Side-chain replacements in a minibinder against a Paraglaciecola PBP domain-containing protein

The starting design was a 70-residue minibinder with four helices, modelled against a PBP domain-containing protein from Paraglaciecola. All structures and binding effects described here were predicted by computation, and none was measured in a laboratory.

Target sequence: MHNIHRIGYRFAFALVMLFCANLTYAEQPQVQVIVNNNVNVTTLSESSVRWIFSMRQTTWQDGSAIKVYVLSKQTPAHQHFCKNVLSMFPYQLERMWNKLAYSGLGEKPILVSDSQEMLNMISQEPGAIGYVFSTSLPPGAHAVRIVKEG

Starting binder sequence: SEEELMAVLELIFSPDFDKVLEQFFKENPYLKNAFEKFMRTGGKDEEEIYAMLYMFQELYEYMKEYLKNQ

This is the structural model for those sequences.
Amino acid sequence: MHNIHRIGYRFAFALVMLFCANLTYAEQPQVQVIVNNNVNVTTLSESSVRWIFSMRQTTWQDGSAIKVYVLSKQTPAHQHFCKNVLSMFPYQLERMWNKLAYSGLGEKPILVSDSQEMLNMISQEPGAIGYVFSTSLPPGAHAVRIVKEG
Amino acid sequence: SEEELMAVLELIFSPDFDKVLEQFFKENPYLKNAFEKFMRTGGKDEEEIYAMLYMFQELYEYMKEYLKNQ
């Protein structure tokens, strides 16, 4: 052993790893999909979420516009959302958005810089949808349960 | 499983760990950035804490796959 500090950080990693390995699914970090309270939706299918965030579905069931908000691709929440909710790579999603914008067939989602801005925008904008890591939600927004279609 | 957890713990204390961790961060630059931010701030908000927990979850899975391919 040539460096006592290298052993110390390894011990810290091991303790956190033990903690994480013992978490149940409900206790593990997850991204939640959130909507403005004006959106009368409590559940969405995985495919519907994918259609919405790829900008292929642009209206809610009542015909009102969907306002899609996304975090920067450089954030862990965005990476987690793409991987675990959309089952897509972030670069695939960005390429789909760029194609729509350049072709004039659609618009890109609105980019926000962090979770605080996401929470603010979703709580204030009718028809808005976004995502954050699990946290307390402001009064103007509610979480949507994502259901697997099988 | 307990066997997988023990193997991962053994890897953390092995000579290979530094290389495994370095390669993990090369493959996951956004998780590296989250780790570095957490170390600077000490976890100021829930998002930083959840991002760190997510990073460790991904690292655990990465290390399990590394051990399967030995």

The binder covered two areas. Along a helix near the target's N-terminus, binder L5, L9, I12, F13, F17, L21, F35, F56, L59 and Y60 met a largely hydrophobic face around target F13, A14, M17 and L18, while binder S14 and D18 made polar contacts at its arginine-bearing end. Binder helices 3 and 4 also reached a more mixed surface that included target P29, P76, Q79, H80, K83, S115 and F133. Each variant was made from, and compared with, the parent sequence, meaning the best design up to that point.

1. I12->L, P15->K and E47->D were together predicted to be harmful. Binder I12 had rested against target R10, F13, A14 and M17, P15 had grazed target R10, and E47 had hydrogen-bonded to target S115. The shorter aspartate may have fallen short of that serine, but the variant could not be placed reliably and was discarded.

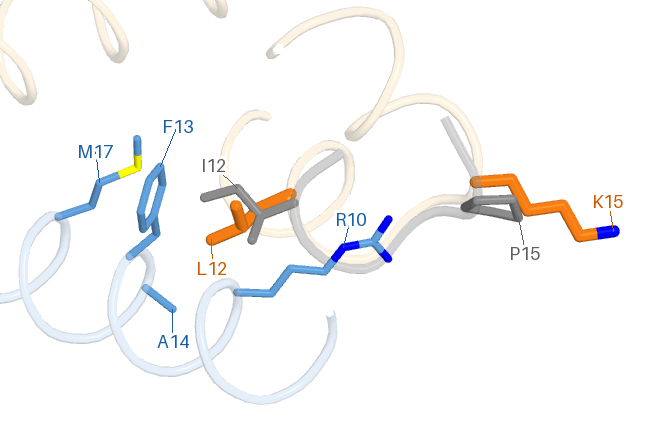
I12->L and P15->K beside target R10, F13, A14 and M17, with old side chains gray, new ones orange and target residues blue. These views use one predicted model apiece and draw its polar contacts as dashes; the text counts only contacts that most of the models share.

2. With L5->Y, S14->Y and F35->M, computed binding went down. Binder L5 had touched target L18 and A21, the S14 backbone had bonded to target R10, and F35 had met target F13. The bulky tyrosines may have fitted poorly, although no dependable complex emerged to show it. The parent sequence was kept.

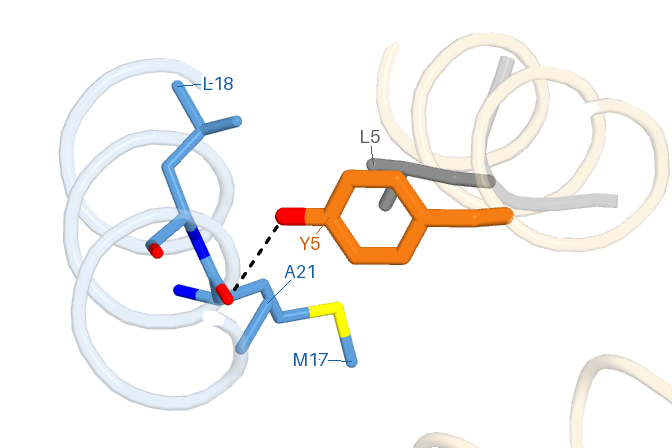
L5->Y with target M17, L18 and A21.

3. The replacements E46->D, Y54->N and F56->S made the modelled interface deteriorate and were dropped. Binder E46 had hydrogen-bonded to target T135, Y54 had lain against target H80, and F56 against target F13 and V16. The variant's position was uncertain, but exchanging aromatic rings for small polar groups plausibly removed useful buried surface.

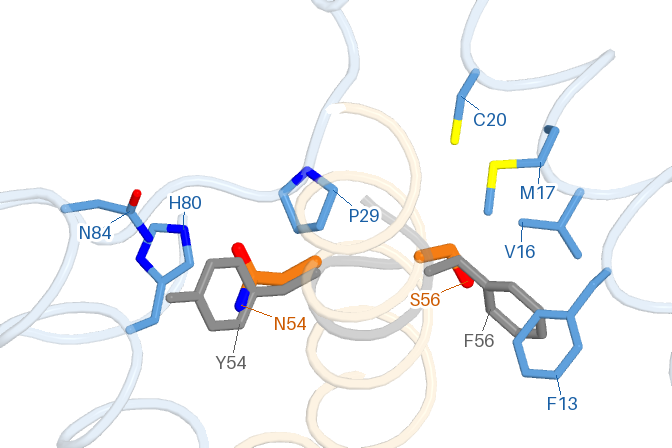
Y54->N and F56->S near target F13, V16, M17, C20, P29, H80 and N84.

4. L31->V, Y54->A and E58->D lowered computed binding. All three shortened side chains facing one target region, where binder L31 had met P76, Y54 had met H80, and E58 had formed a salt bridge with K83. Lost reach was a possible cause, though the variant had no reliable placement. It was not retained.

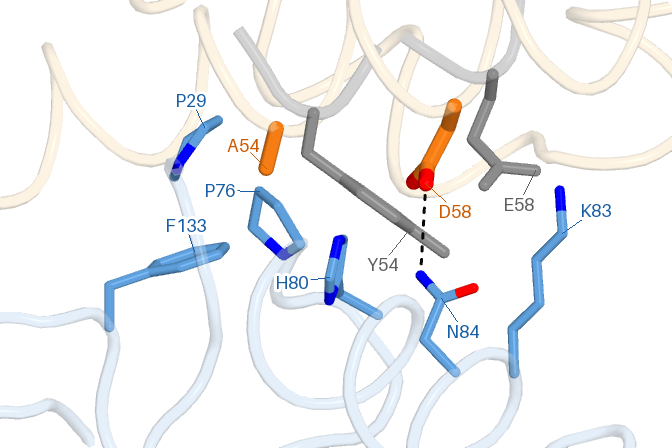
Y54->A and E58->D near target P29, P76, H80, K83, N84 and F133.

5. D18->S with Y54->F was predicted to be harmless, with no clear gain. Binder S18 kept the hydrogen bond to target Y9 but gave up the salt bridges to target R6 and R10. Binder F54 touched target Q79 and F133 as well as H80, while binder A34 lost target P76. These changes may have offset one another, and the parent sequence stood.

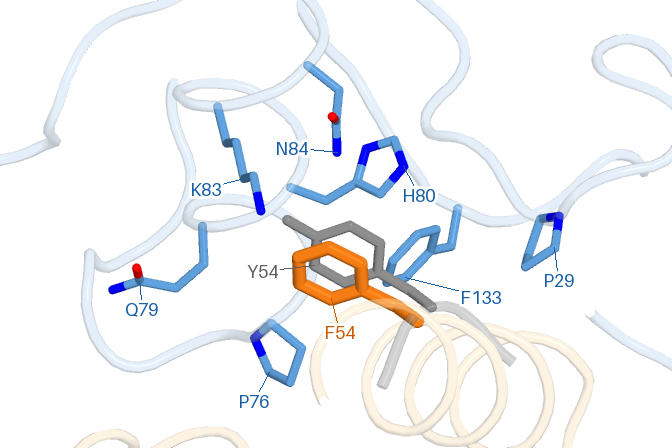
Y54->F among target P29, P76, Q79, H80, K83, N84 and F133.

6. After I12->P and Y60->M, the modelled interface improved. Binder P12, near the end of helix 1, stayed against target R10, A14 and M17, left target F13, and added a backbone hydrogen bond to R10. Binder M60 kept the tyrosine's contact with target M17, which binder L9, F56 and M63 now also reached. Binder L5, L9 and F13 lost target L18, A14 and R10, respectively. The binder seemed to have resettled more snugly around the target methionine, and both replacements entered the parent sequence.

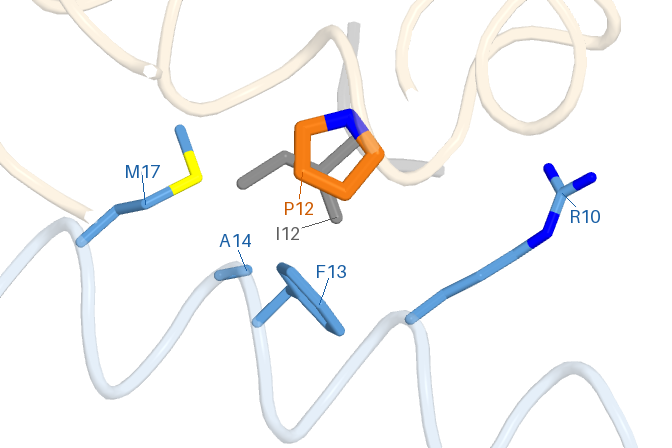
I12->P beside target R10, F13, A14 and M17.

7. Computed binding went down with L9->I and E47->Y. Binder I9 met target M17 and L18 just as leucine had. Binder Y47 still touched target S115 but lacked the glutamate's hydrogen bond. That loss was the visible explanation, although isoleucine, which suits helices less well than leucine, may have contributed. Neither was kept.

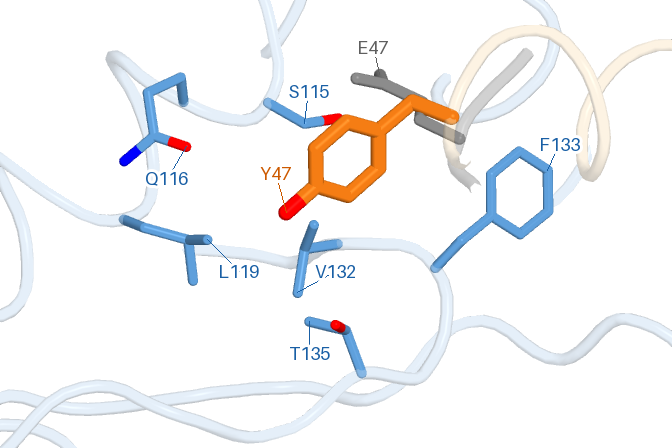
E47->Y near target S115, Q116, L119, V132, F133 and T135.

8. The pair L9->A and Y54->F was predicted to be strongly harmful and was discarded. In the parent sequence, binder L9 covered target M17 and L18, and Y54 lay against target P76, H80 and F133. The variant found no dependable position. Because F54 had been tolerated in variant 5, albeit in another background, suspicion fell mainly on the hydrophobic bulk lost at position 9.

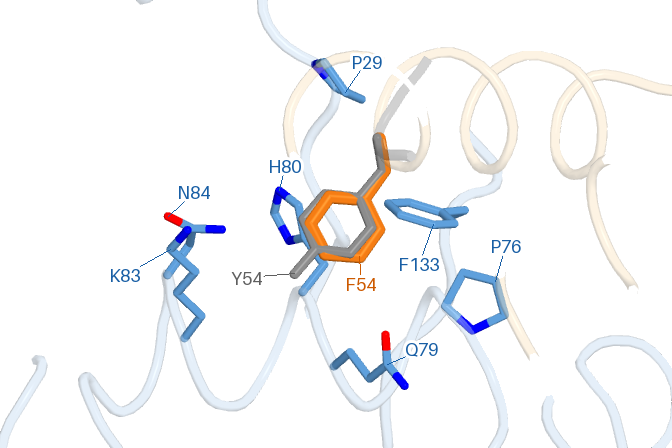
Y54->F with target P29, P76, Q79, H80, K83, N84 and F133.

9. With L5->H and P12->G, the modelled interface deteriorated sharply. Binder L5 had touched target A21, and P12 had fitted against target R10, A14 and M17. Histidine added polarity at a nonpolar site, while glycine removed the ring and freed the backbone. Either could explain why the complex became uncertain, and the parent sequence remained.

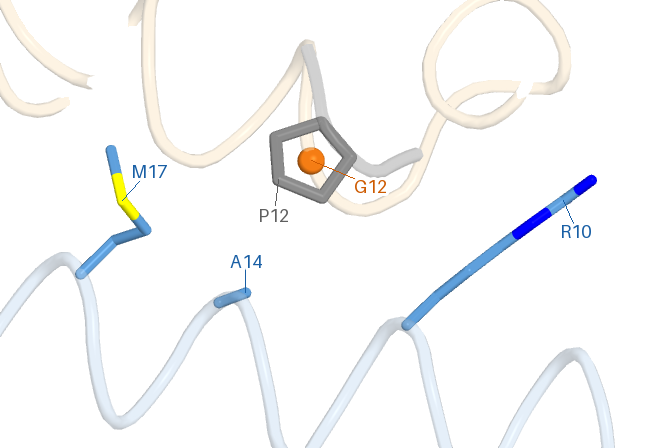
P12->G beside target R10, A14 and M17.

10. D18->E and E58->R brought computed binding down. Binder D18 had engaged target R6, Y9 and R10, and E58 had paired with target K83. Arginine would be expected to repel that lysine, and the longer glutamate may have misplaced its carboxylate. No reliable complex was available to check either idea, and both replacements were dropped.

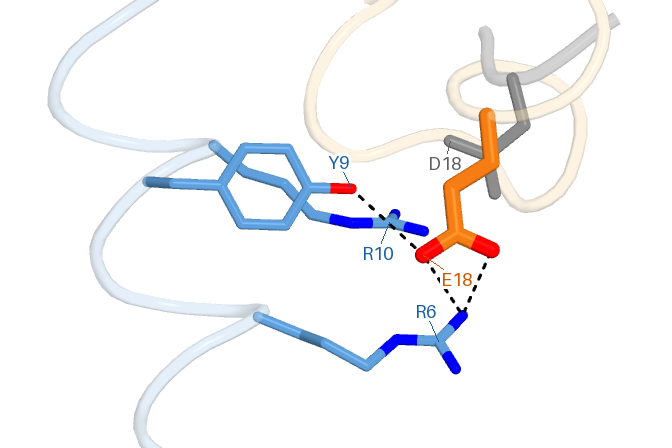
D18->E near target R6, Y9 and R10.

11. Y30->T and Y50->N were predicted to be very helpful. Binder T30 gave up target K73, kept Q74 and Q79, added T75 and P76, and hydrogen-bonded to Q79. Binder N50 stayed against target P29 and F133 and bonded to the backbone of target S134, while binder L53 gained target L23. Smaller side chains may have allowed a closer approach to these partly polar loops. The variant became the parent sequence.

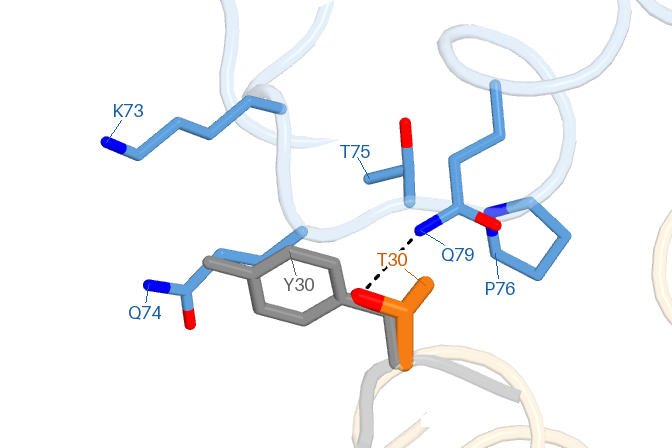
Y30->T with target K73, Q74, T75, P76 and Q79.

12. The modelled interface deteriorated with L21->F, N50->Q and Q57->L. Binder F21 still met target F13, and Q50 preserved the asparagine's contacts. Binder L57 added target C20 and Q28 to P29, and binder M60 gained target A21, while binder L53 lost target L23. These contacts did not clearly explain the decline, and the variant was set aside.

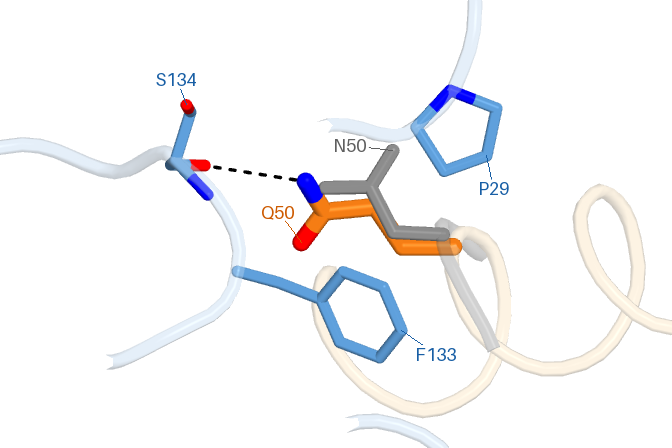
N50->Q beside target P29, F133 and S134.

13. For L9->H with E58->N, computed binding fell steeply. Binder L9 had covered target M17 and L18, a nonpolar site poorly suited to histidine, and neutral asparagine could not reproduce the salt bridge from binder E58 to target K83. Both losses probably mattered, but the variant could not be positioned reliably. It was not carried forward.

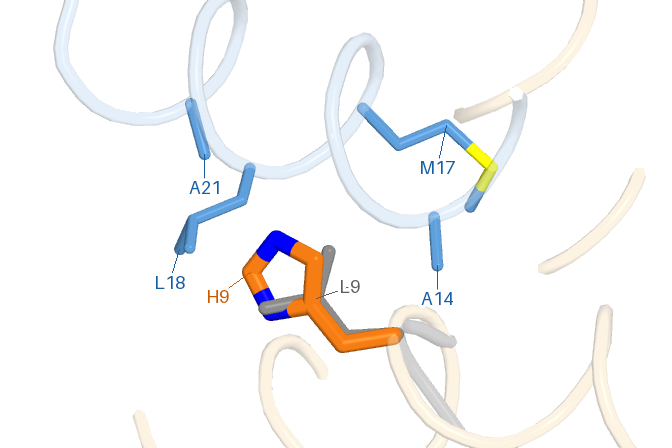
L9->H near target A14, M17, L18 and A21, with the variant laid onto the earlier design's pose.

14. T30->Q and N50->A left computed binding about level, so the parent sequence stayed. Binder Q30 kept the hydrogen bond to target Q79 and contact with Q74 and T75, but lost P76. Binder A50 touched only target F133. The bond to target S134 therefore looked dispensable, suggesting that the gain in variant 11 owed more to shedding tyrosine bulk or to bonding with target Q79.

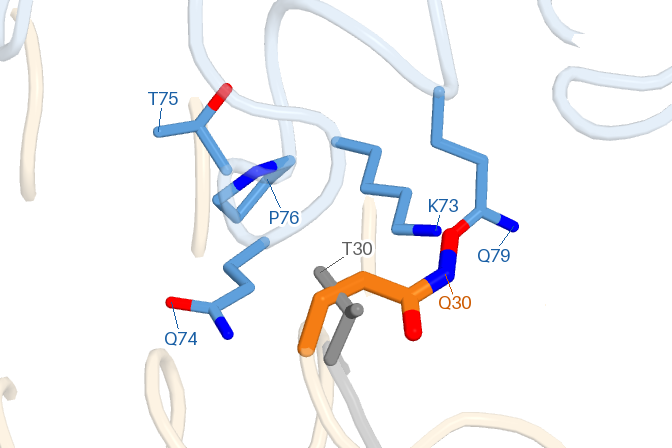
T30->Q with target K73, Q74, T75, P76 and Q79.

15. Combining S14->W with D18->E was predicted to be severely harmful. The binder S14 backbone had bonded to target R10, and D18 to target Y9 and R10. As with S14->Y, a large ring may have disturbed the binder's loop, but D18->E had also appeared in an earlier decline. With no trustworthy complex, the cause stayed open, and both were dropped.

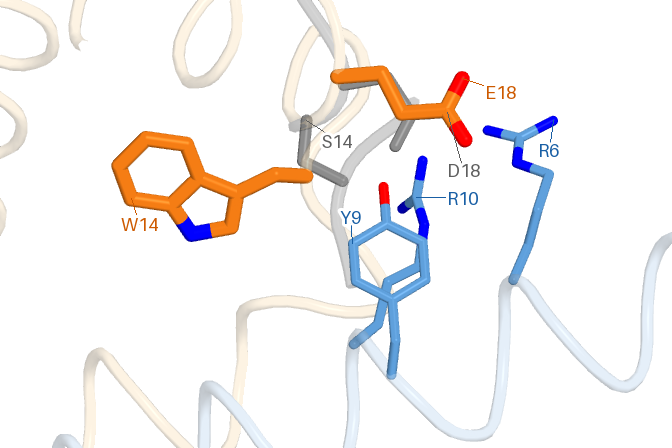
S14->W and D18->E near target R6, Y9 and R10, with the variant laid onto the earlier design's pose.

16. With F25->W, L31->H and F35->Y, computed binding went up, and all three joined the parent sequence. Binder W25 grazed target F13, where phenylalanine had made no consistent contact. Binder H31 traded target P76 for a faint touch on Q79, and Y35 stayed against target F13. The contacts explained little, although larger aromatics may have filled the space around that target ring better.

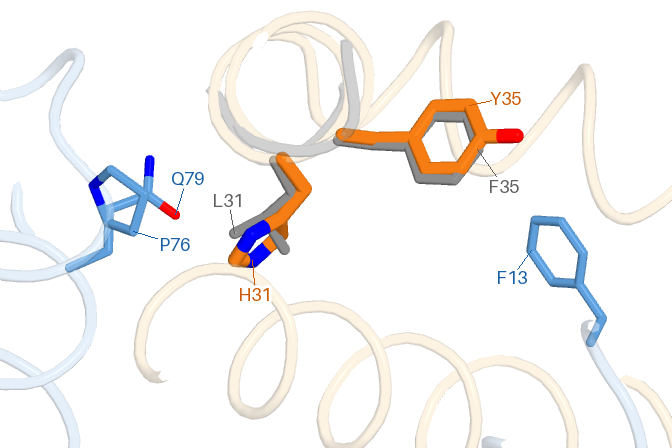
F35->Y and L31->H with target F13, P76 and Q79.

17. E61->D and E65->K were predicted to be harmless but no more than that. Neither helix 4 position consistently touched the target before or after, which probably explained the tolerance. Binder L53 lost target L23 without evident cost. The parent sequence was unchanged.

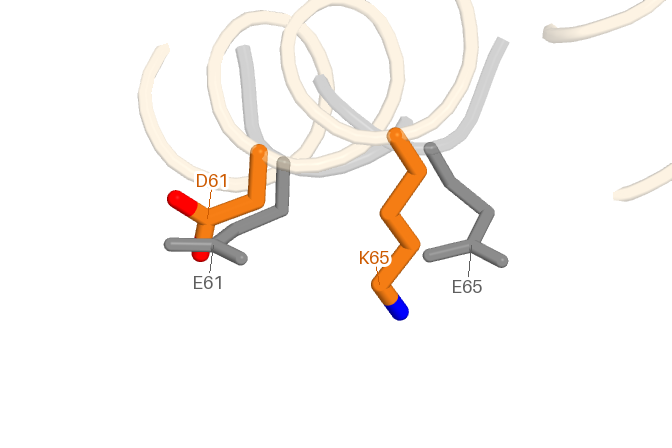
E61->D and E65->K, with no target residue close enough to be drawn.

18. A7->K, E61->D and E65->K together left the modelled interface about as good as before and were not adopted. Binder K7 and K65 stayed clear of the target, and D61 only brushed target K83. Binder E46 gained contact with target S134 and a bond to the T135 backbone, and binder E47 reached target F133. Binder L53 and Y54 lost target L23 and P29, respectively, perhaps balancing those gains.

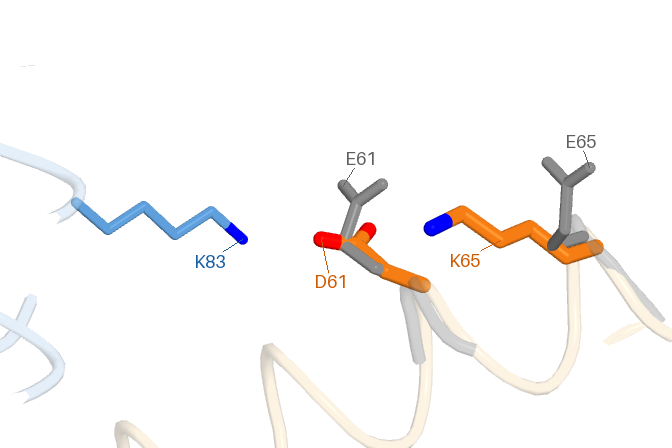
E61->D and E65->K, with target K83.

19. A7->K with D45->S sent computed binding down sharply, and the variant was rejected. Neither binder position had made lasting contact with the target, yet the complex became uncertain. Since K7 had been tolerated in variant 18, D45->S was the likelier cause. That loop aspartate may have stabilized the start of helix 4, though the contacts offered no explanation.

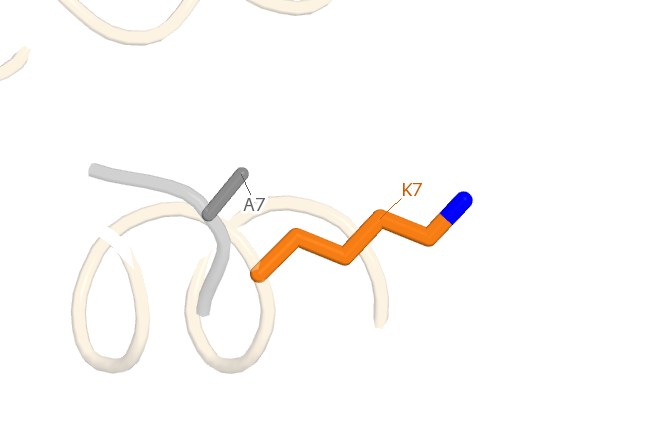
A7->K, with no target residue close enough to be drawn.

The best design overall was variant 16, whose computed binding was far above that of the starting design and whose interface was predicted with confidence. It carried I12->P, F25->W, Y30->T, L31->H, F35->Y, Y50->N and Y60->M.

Final binder sequence: SEEELMAVLELPFSPDFDKVLEQFWKENPTHKNAYEKFMRTGGKDEEEINAMLYMFQELMEYMKEYLKNQ

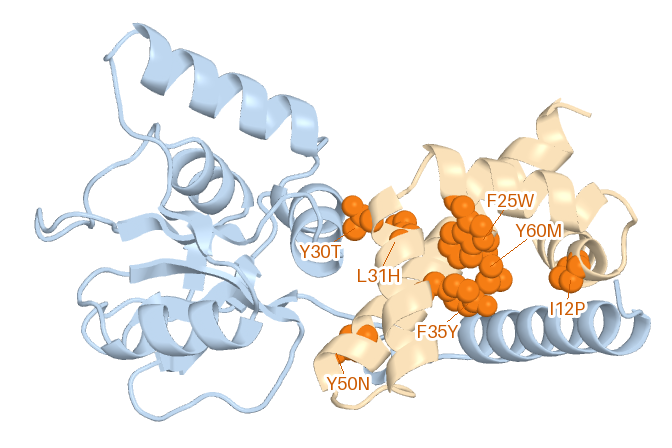
The whole final complex, with the target pale blue, the binder pale orange and side chains that differ from the start as orange spheres.

The predictions favored hydrophobic cover for the target helix around F13 and M17. Binder L9, P12, F56, M60 and M63 surrounded target M17, while binder F17, L21, Y35, F56 and L59 met target F13. At that helix's charged end, they favored the P12 and S14 backbone bonds to target R10 and a short polar side chain at binder position 18.

On the second surface, the favored binder had threonine or glutamine at 30 to bond with target Q79, a small residue at 50 beside target F133, and an aromatic at 54 against target H80. It retained glutamates at 46, 47 and 58 for target T135, S115 and K83.

The predictions disfavored variants that shrank or added polarity to binder L9, Y54 or F56 (apart from the modest Y54->F change, tolerated once), put glycine at 12 or large rings at 14, lengthened D18, or replaced D45, E47 or E58. Because every variant combined replacements, these preferences for individual positions remained inferences.